# Designing a minibinder against a bacterial SnoaL-like domain-containing protein

Target sequence: MTPFDDPQAELAWMFLQSLCEGGDLDEGFALLSNDFTYWSIVTRTELDKKTFRRAVERRKQVFEVNIELIRCVNEGETVVVEGHCDGVSADRTRYDSPFVCIFETRDGMIISLREYSDTQSLAEVYPVACATPGRC

Starting binder sequence: REEARREIRRMRRELNREMARARGFFNGIRDELQEELAEVRADPGASGREEREVEDALLANIRARAAVFRVFMEEQRAIRRLEREVDR

This is the structural model for those sequences.
């Protein structure tokens, strides 16, 4: 349950949880508009919805993650989620990173996500993603 | 042991079916409200109150969806715990 009674913030948090261990990707991606875009500081590349889903599926094959909410702030249709992500790769390297996600919403859907996270920690767990731009 | 795993797979299939049905239900309501919102915004005779009422309905649909899917997520976690115990 989210700590705030704001539906747009709840939408963003539901989506983030869908990407985690045990998450329901069919539900998560149902919350995204058809023209949804994803951008990450790690790759500095913009992905469309279909490409982003494939990237998430590939990441889940390498390692699973869990997230904890630190706080969520929104103004109008923009939601900012600050959290902490942790996971362990197949070779037992631990990923542990704070993150900030900035969501734009419209008419009950998420239309974009910009993700800011620790690029160095990801490179230690998932070197292929960091060495190949556009792969996440 | 084999029987327990078969039962877990059955529980998972049933839960997935319920989740898909709920998703379709909430998607349907959202899609209809989005169409209504577009019509209200396109109508110069429509009031700001009409627009706010549709927007409020969209927000209510999100709250209801979130509540239902929180329960589904707890059920998924419970199934995963059972699976880990059987595989132990």
């Amino acid at each position: 349950m989210t700590p705030f009674d704001d539906p747009q913030a709840e939408l963003a948090w539901m989506f983030l949880q869908s990407l985690c261990e045990g998450g329901d990707l069919d539900e998560g991606f149902a919350l995204l508009s058809n023209d949804f875009t994803y951008w990450s500081i790690v790759t500095r590349t913009e992905l469309d919805k279909k490409t982003f889903r494939r990237a998430v599926e590939r990441r889940k094959q390498v390692f699973e993650v869990n997230i904890e909410l630190i706080r969520c702030v929104n103004e109008g249709e923009t939601v900012v989620v600050e959290g902490h992500c942790d996971g362990v790769s197949a070779d037992r390297t631990r990923y542990d990173s704070p993150f900030v996600c900035i969501f734009e919403t419209r008419d009950g859907m998420i239309i974009s996500l910009r993700e800011y996270s620790d690029t160095q920690s990801l490179a230690e767990v998932y070197p292929v993603a960091c060495a190949t731009p556009g792969r996440c | 042991r084999e029987e327990a795993r078969r039962e877990i797979r059955r529980m998972r299939r049933e839960l997935n079916r319920e989740m898909a049905r709920a998703r379709g239900f909430f998607n349907g309501i959202r899609d209809e409200l989005q169409e209504e919102l577009a019509e209200v915004r396109a109508d110069p005779g429509a009031s700001g109150r009409e627009e706010r009422e549709v927007e409020d309905a969209l927000l209510a649909n999100i709250r209801a969806r979130a509540a239902v899917f929180r329960v589904f997520m707890e059920e998924q976690r419970a199934i995963r715990r059972l699976e880990r115990e059987v595989d132990r």

Every structure and every verdict on binding here comes from a computed prediction, not a measurement.

## Binder positions facing target Ala30 and Leu31

Is the binder predicted to bind the target better with R30H?

Result: No, far worse. Binder Arg30, on helix 1, hydrogen-bonds to the backbone of target Ala30 and rests against target Met109. With histidine, the binder cannot be placed reliably. The shorter ring may lack the reach to make these contacts. The starting design remains the running best.

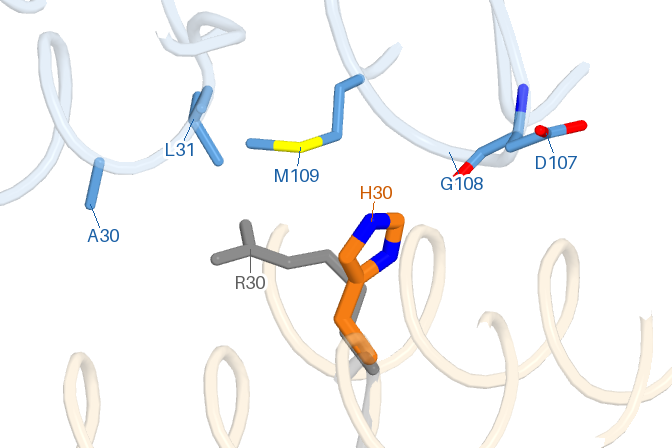
R30H is overlaid on the earlier pose near target Ala30 and Met109, with the old side chain gray, the new one orange and target residues blue. Throughout, dashed lines are the polar contacts of just the one model drawn; the description keeps to bonds found in a majority of the models.

Imagine a mutant that differs from the running best only by R30N + Q76N. How would its affinity compare?

Result: Much lower predicted affinity. Binder Asn30 holds no lasting contact, and binder position 76 grazes target Gly23 instead of Gly22. The binder shifts, and its Ala66 leaves target Met14. Losing the arginine is a plausible cause, though neither change is tested alone.

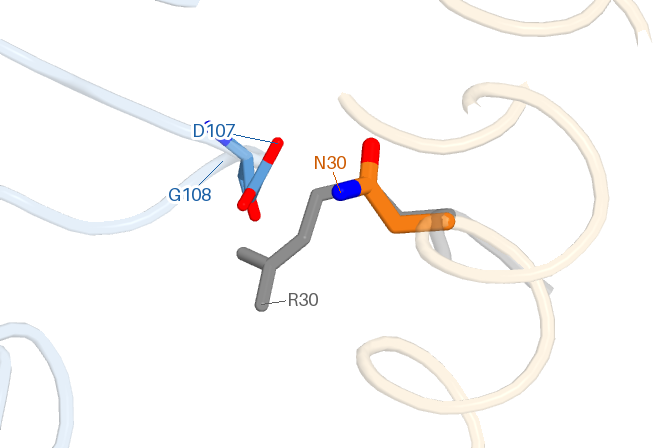
R30N is shown near target Asp107 and Gly108, with the old binder overlaid on the new pose.

Should R30K + Q34H be avoided?

Result: Yes, predicted binding drops sharply. Binder Arg30 and Gln34 hydrogen-bond to the target backbone at Ala30 and Asp107, respectively, and both touch target Met109. The mutant has no dependable placement. Lysine preserves the positive charge, but that is not enough in this pairing.

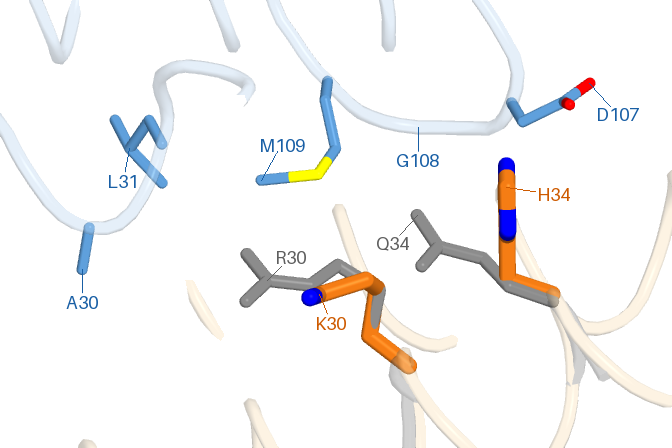
R30K + Q34H is overlaid on the earlier pose near target Ala30, Asp107 and Met109.

Does R65K improve predicted binding?

Result: No, it is far worse. Binder Arg65, on helix 2, forms a salt bridge with target Glu27 and lies against target Leu31. The mutant docks differently, its lysine pairing with target Glu10 and touching Met14. Arginine's longer reach and broad, flat tip may help hold the original arrangement.

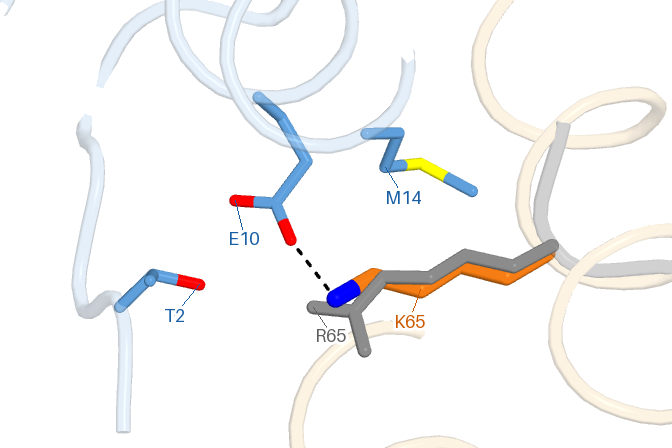
R65K is shown with target Glu10 and Met14, with the old binder overlaid on the new pose.

## Along helix 1 and the start of helix 2

Suppose N16K is the only change to the running best. How would affinity compare?

Result: Higher predicted affinity, and this mutant becomes the running best. Neither asparagine nor lysine at binder position 16 touches the target consistently, so contacts do not explain the gain. Added positive charge might suit this acidic site from a distance.

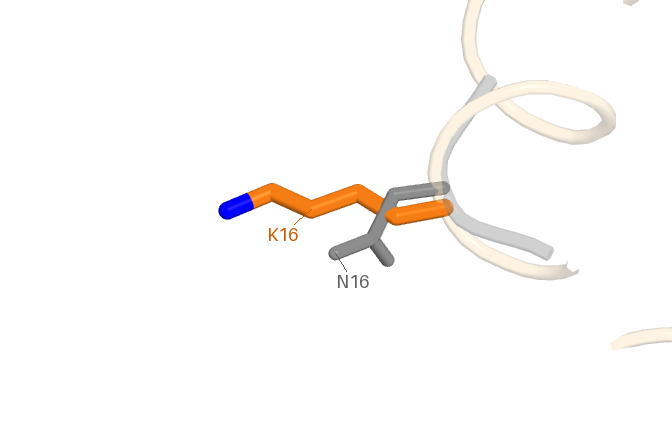
N16K is shown with no target residue close enough to draw.

Should L58A be avoided?

Result: Yes, modelled binding falls steeply. Binder Leu58 leans on Asp107 in a target loop, and the alanine mutant cannot be positioned with confidence. Leucine's bulk may support that contact or the packing of the binder's own helices.

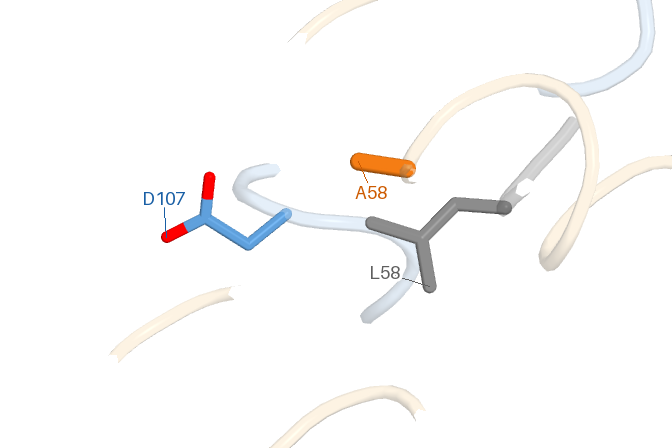
L58A is shown beside target Asp107.

Is the binder expected to bind better with L37K + L59Y?

Result: No, far worse. Binder Leu37 touches target Asp107, while binder Leu59 touches target Pro7 and Gln8. The mutant shifts: its Lys37 forms salt bridges with target Asp24 and Asp26, and its Tyr59 meets target Ala30. Binder Arg23 loses its salt bridge to target Asp24, and binder Gln34 its backbone hydrogen bond to target Asp107. The new charge pairs apparently do not repay the disruption.

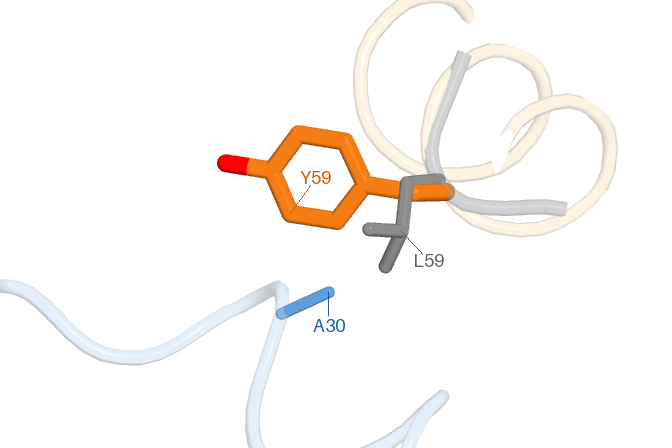
L59Y is shown near target Ala30, with the old binder overlaid on the new pose.

## Target Gly22 to Ala30 and the surrounding surface

Picture the running best with M19R + L59N. How would its affinity compare?

Result: Higher computed affinity, so both changes join N16K in the running best. Binder Met19 only rests against target Asp24, whereas Arg19 forms a salt bridge with target Glu27 and hydrogen-bonds to the backbone of target Gly22. Binder Asn59 keeps the contact with target Pro7 but loses Gln8.

The neighbours rearrange too. Binder Arg23 and Arg65 give up their salt bridges to target Glu27, and binder Phe69 moves from that residue to target Met14 and Gln17. Arginine seems well suited to this acidic patch, but the gain belongs to the pair of changes.

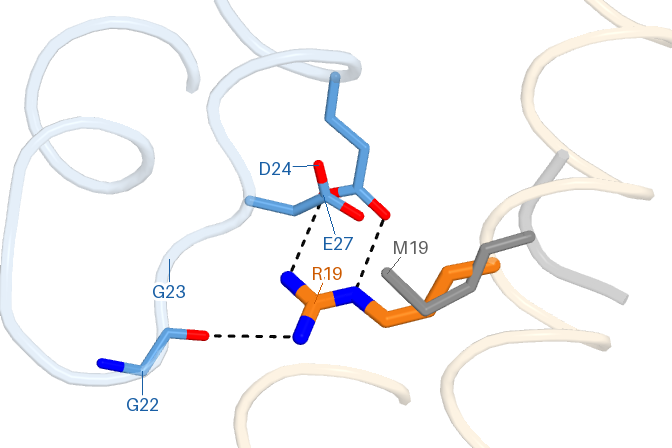
M19R is shown with target Gly22, Asp24 and Glu27.

Should R23L + L37F be avoided?

Result: Not necessarily; it is predicted to be neutral, and is not carried forward. Binder Leu23 loses arginine's salt bridge to target Asp24 but still touches target Asp26 and Glu27. Binder Phe37 keeps the contact with target Asp107, while binder Leu58 loses it. Either the salt bridge is dispensable or the changes offset each other.

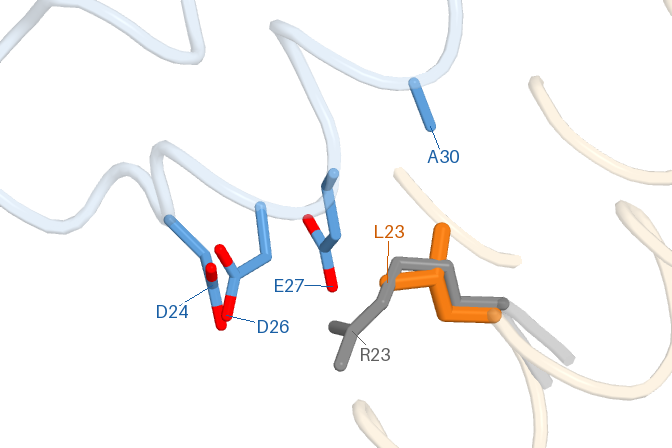
R23L is shown with target Asp24, Asp26, Glu27 and Ala30.

Does R30V + N59S give better predicted binding?

Result: No, far worse. Binder Ser59 touches target Pro7 as asparagine does, but binder Val30 loses the contacts with target Ala30 and Met109. Valine's short side chain cannot donate a hydrogen bond, which makes it the likelier cause.

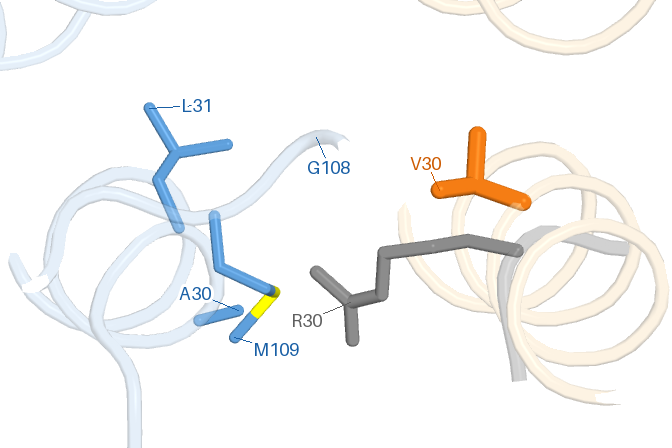
R30V is shown with target Ala30, Leu31 and Met109.

Imagine adding only N27E + M73F to the running best. How would affinity compare?

Result: Lower predicted affinity. Binder position 27 only grazes target Ala30 either way. Binder Met73 brushes target Glu21 and Gly22, while Phe73 settles against target Gln17. Binder Arg19 and Arg63 lose their hydrogen bonds to the target backbone at Gly22 and Asp5. The bulky ring may disturb the fit, or the added negative charge may be unwelcome at an acidic site.

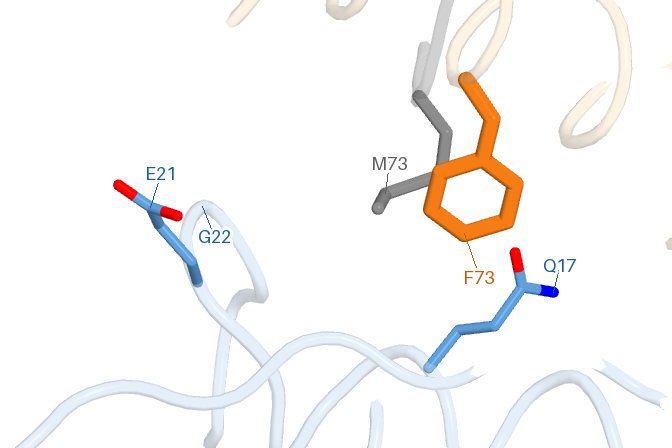
M73F is shown with target Gln17, Glu21 and Gly22.

## Binder positions outside and within the contact face

Should R52Q be avoided?

Result: Not necessarily; predicted binding is about the same, and the running best stands. Neither side chain at binder position 52 makes a persistent target contact, which fits the neutral outcome. It also suggests that not every positive charge on the binder matters.

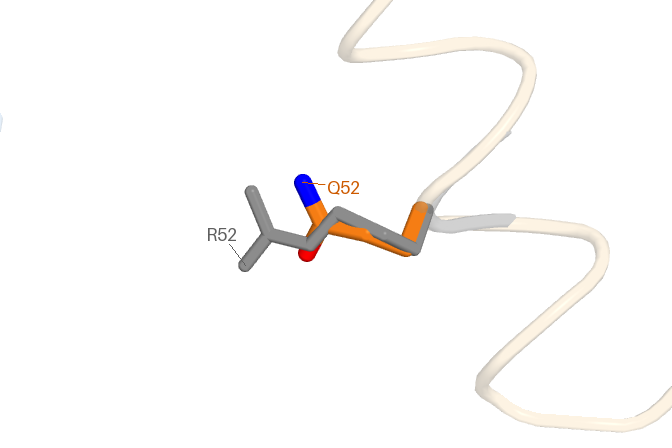
R52Q is shown with no target residue close enough to draw.

Is the binder predicted to bind better with R30V alone?

Result: No, far worse. Binder position 30 again loses target Ala30 and Met109. Contacts on helix 2 also go, including binder Arg65 with target Leu31 and binder Ala66 with target Met14, although others form. R30V is thus enough for a large predicted loss without N59S.

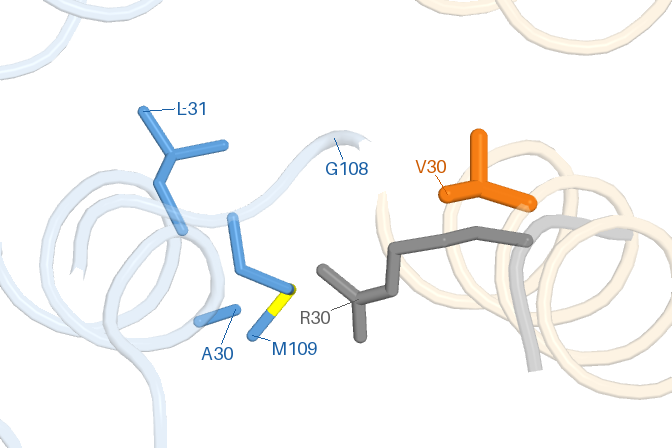
R30V is shown with target Ala30, Gly108 and Met109.

## Helix 2 against target Glu10 to Gln17

Consider a mutant that differs from the running best only by R70H. How would its affinity compare?

Result: Comparable predicted affinity, so the change is not kept. Binder Arg70 forms a salt bridge with target Glu10. Histidine hydrogen-bonds to the same residue and also touches target Met1, which appears to be an even trade.

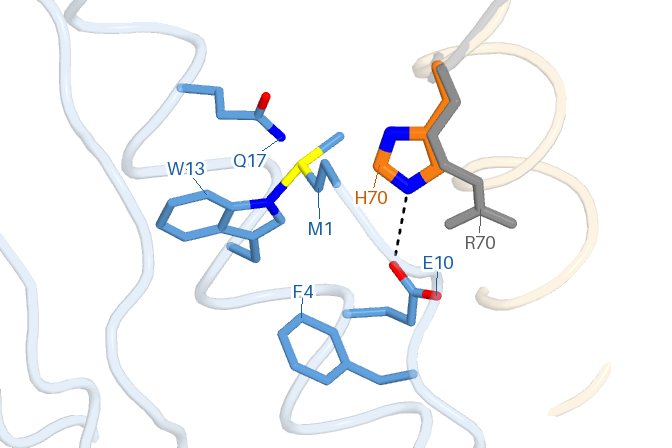
R70H is shown with target Met1, Glu10 and Trp13.

Should L58M + F69H be avoided?

Result: Not necessarily; it is neutral in the prediction, and the running best is unchanged. Binder Met58 keeps the contact with target Asp107 and adds Gly108. Binder His69 lies against target Met14 and Gln17, as phenylalanine does. Unlike alanine, methionine may retain enough bulk at position 58, while histidine preserves a flat ring at 69.

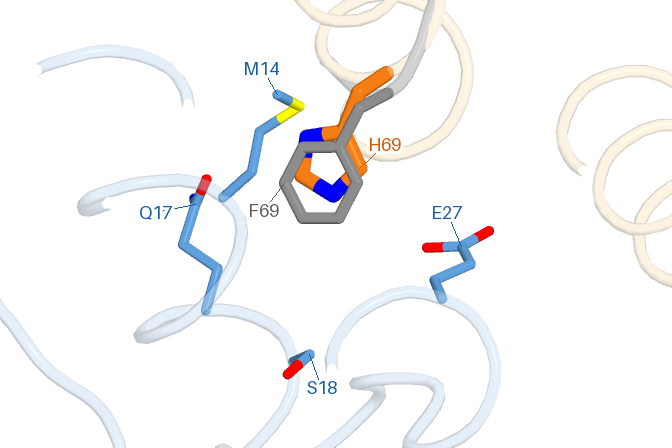
F69H is shown with target Met14, Gln17 and Glu27.

Does R19K + F69L improve modelled binding?

Result: No, it is worse. Binder Lys19 only skims target Gly22 and Asp24, losing arginine's backbone hydrogen bond and its salt bridge to target Glu27. Binder Leu69 keeps target Met14 but loses Gln17. Binder Arg65 pairs with target Glu27 again, apparently without making up the difference. Either change could be responsible.

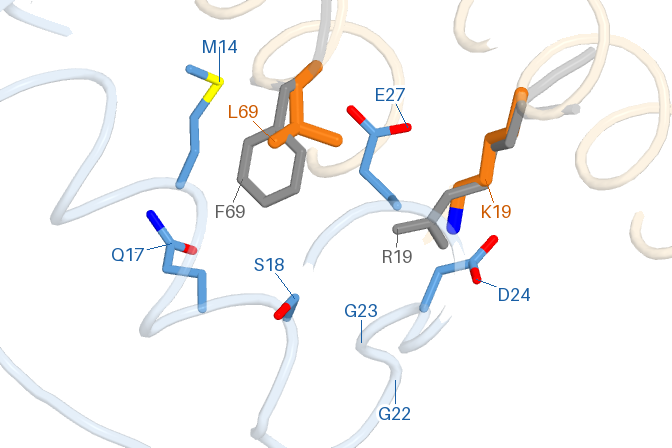
R19K + F69L is shown with target Met14, Gln17, Gly22 and Glu27.

## What this target wants from a binder

The best design overall carries N16K + M19R + L59N. It is predicted to bind far better than the start, with a confidently modelled interface.

Final binder sequence: REEARREIRRMRRELKRERARARGFFNGIRDELQEELAEVRADPGASGREEREVEDALNANIRARAAVFRVFMEEQRAIRRLEREVDR

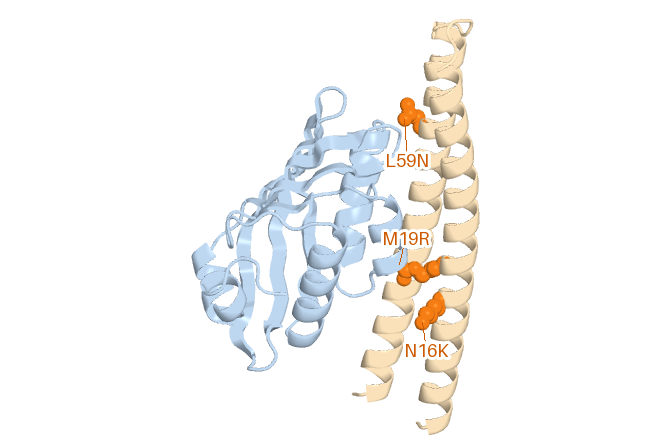
The whole final complex shows the target in pale blue and the binder in pale orange, with side chains that differ from the start as orange spheres.

The predictions most consistently favor arginine at binder position 30, probably because it can both hydrogen-bond to the backbone of target Ala30 and lie against Met109. Every mutant replacing it fares far worse. Nearby, binder Gln34, Leu37, Arg41 and Leu58 gather around target Asp107, and position 58 appears to need a sizeable hydrophobic side chain such as leucine or methionine.

Facing target Gly22 and Glu27, the predictions favor binder Arg19, introduced together with Asn59. They also favor binder Lys16, though it has no lasting contact. On helix 2 they prefer Arg65 to lysine, at least in the starting design. A flat ring at binder position 69 appears to suit target Met14 and Gln17, and a hydrogen-bond donor at binder position 70 to suit target Glu10. Both R52Q and R23L + L37F are tolerated.

The predictions argue against replacing binder Arg30, trimming binder Leu58 to alanine, and the pairs L37K + L59Y, N27E + M73F and R19K + F69L. Lysine is not a safe stand-in for arginine at this interface, and new salt bridges that come with a displaced binder accompany much weaker predicted binding.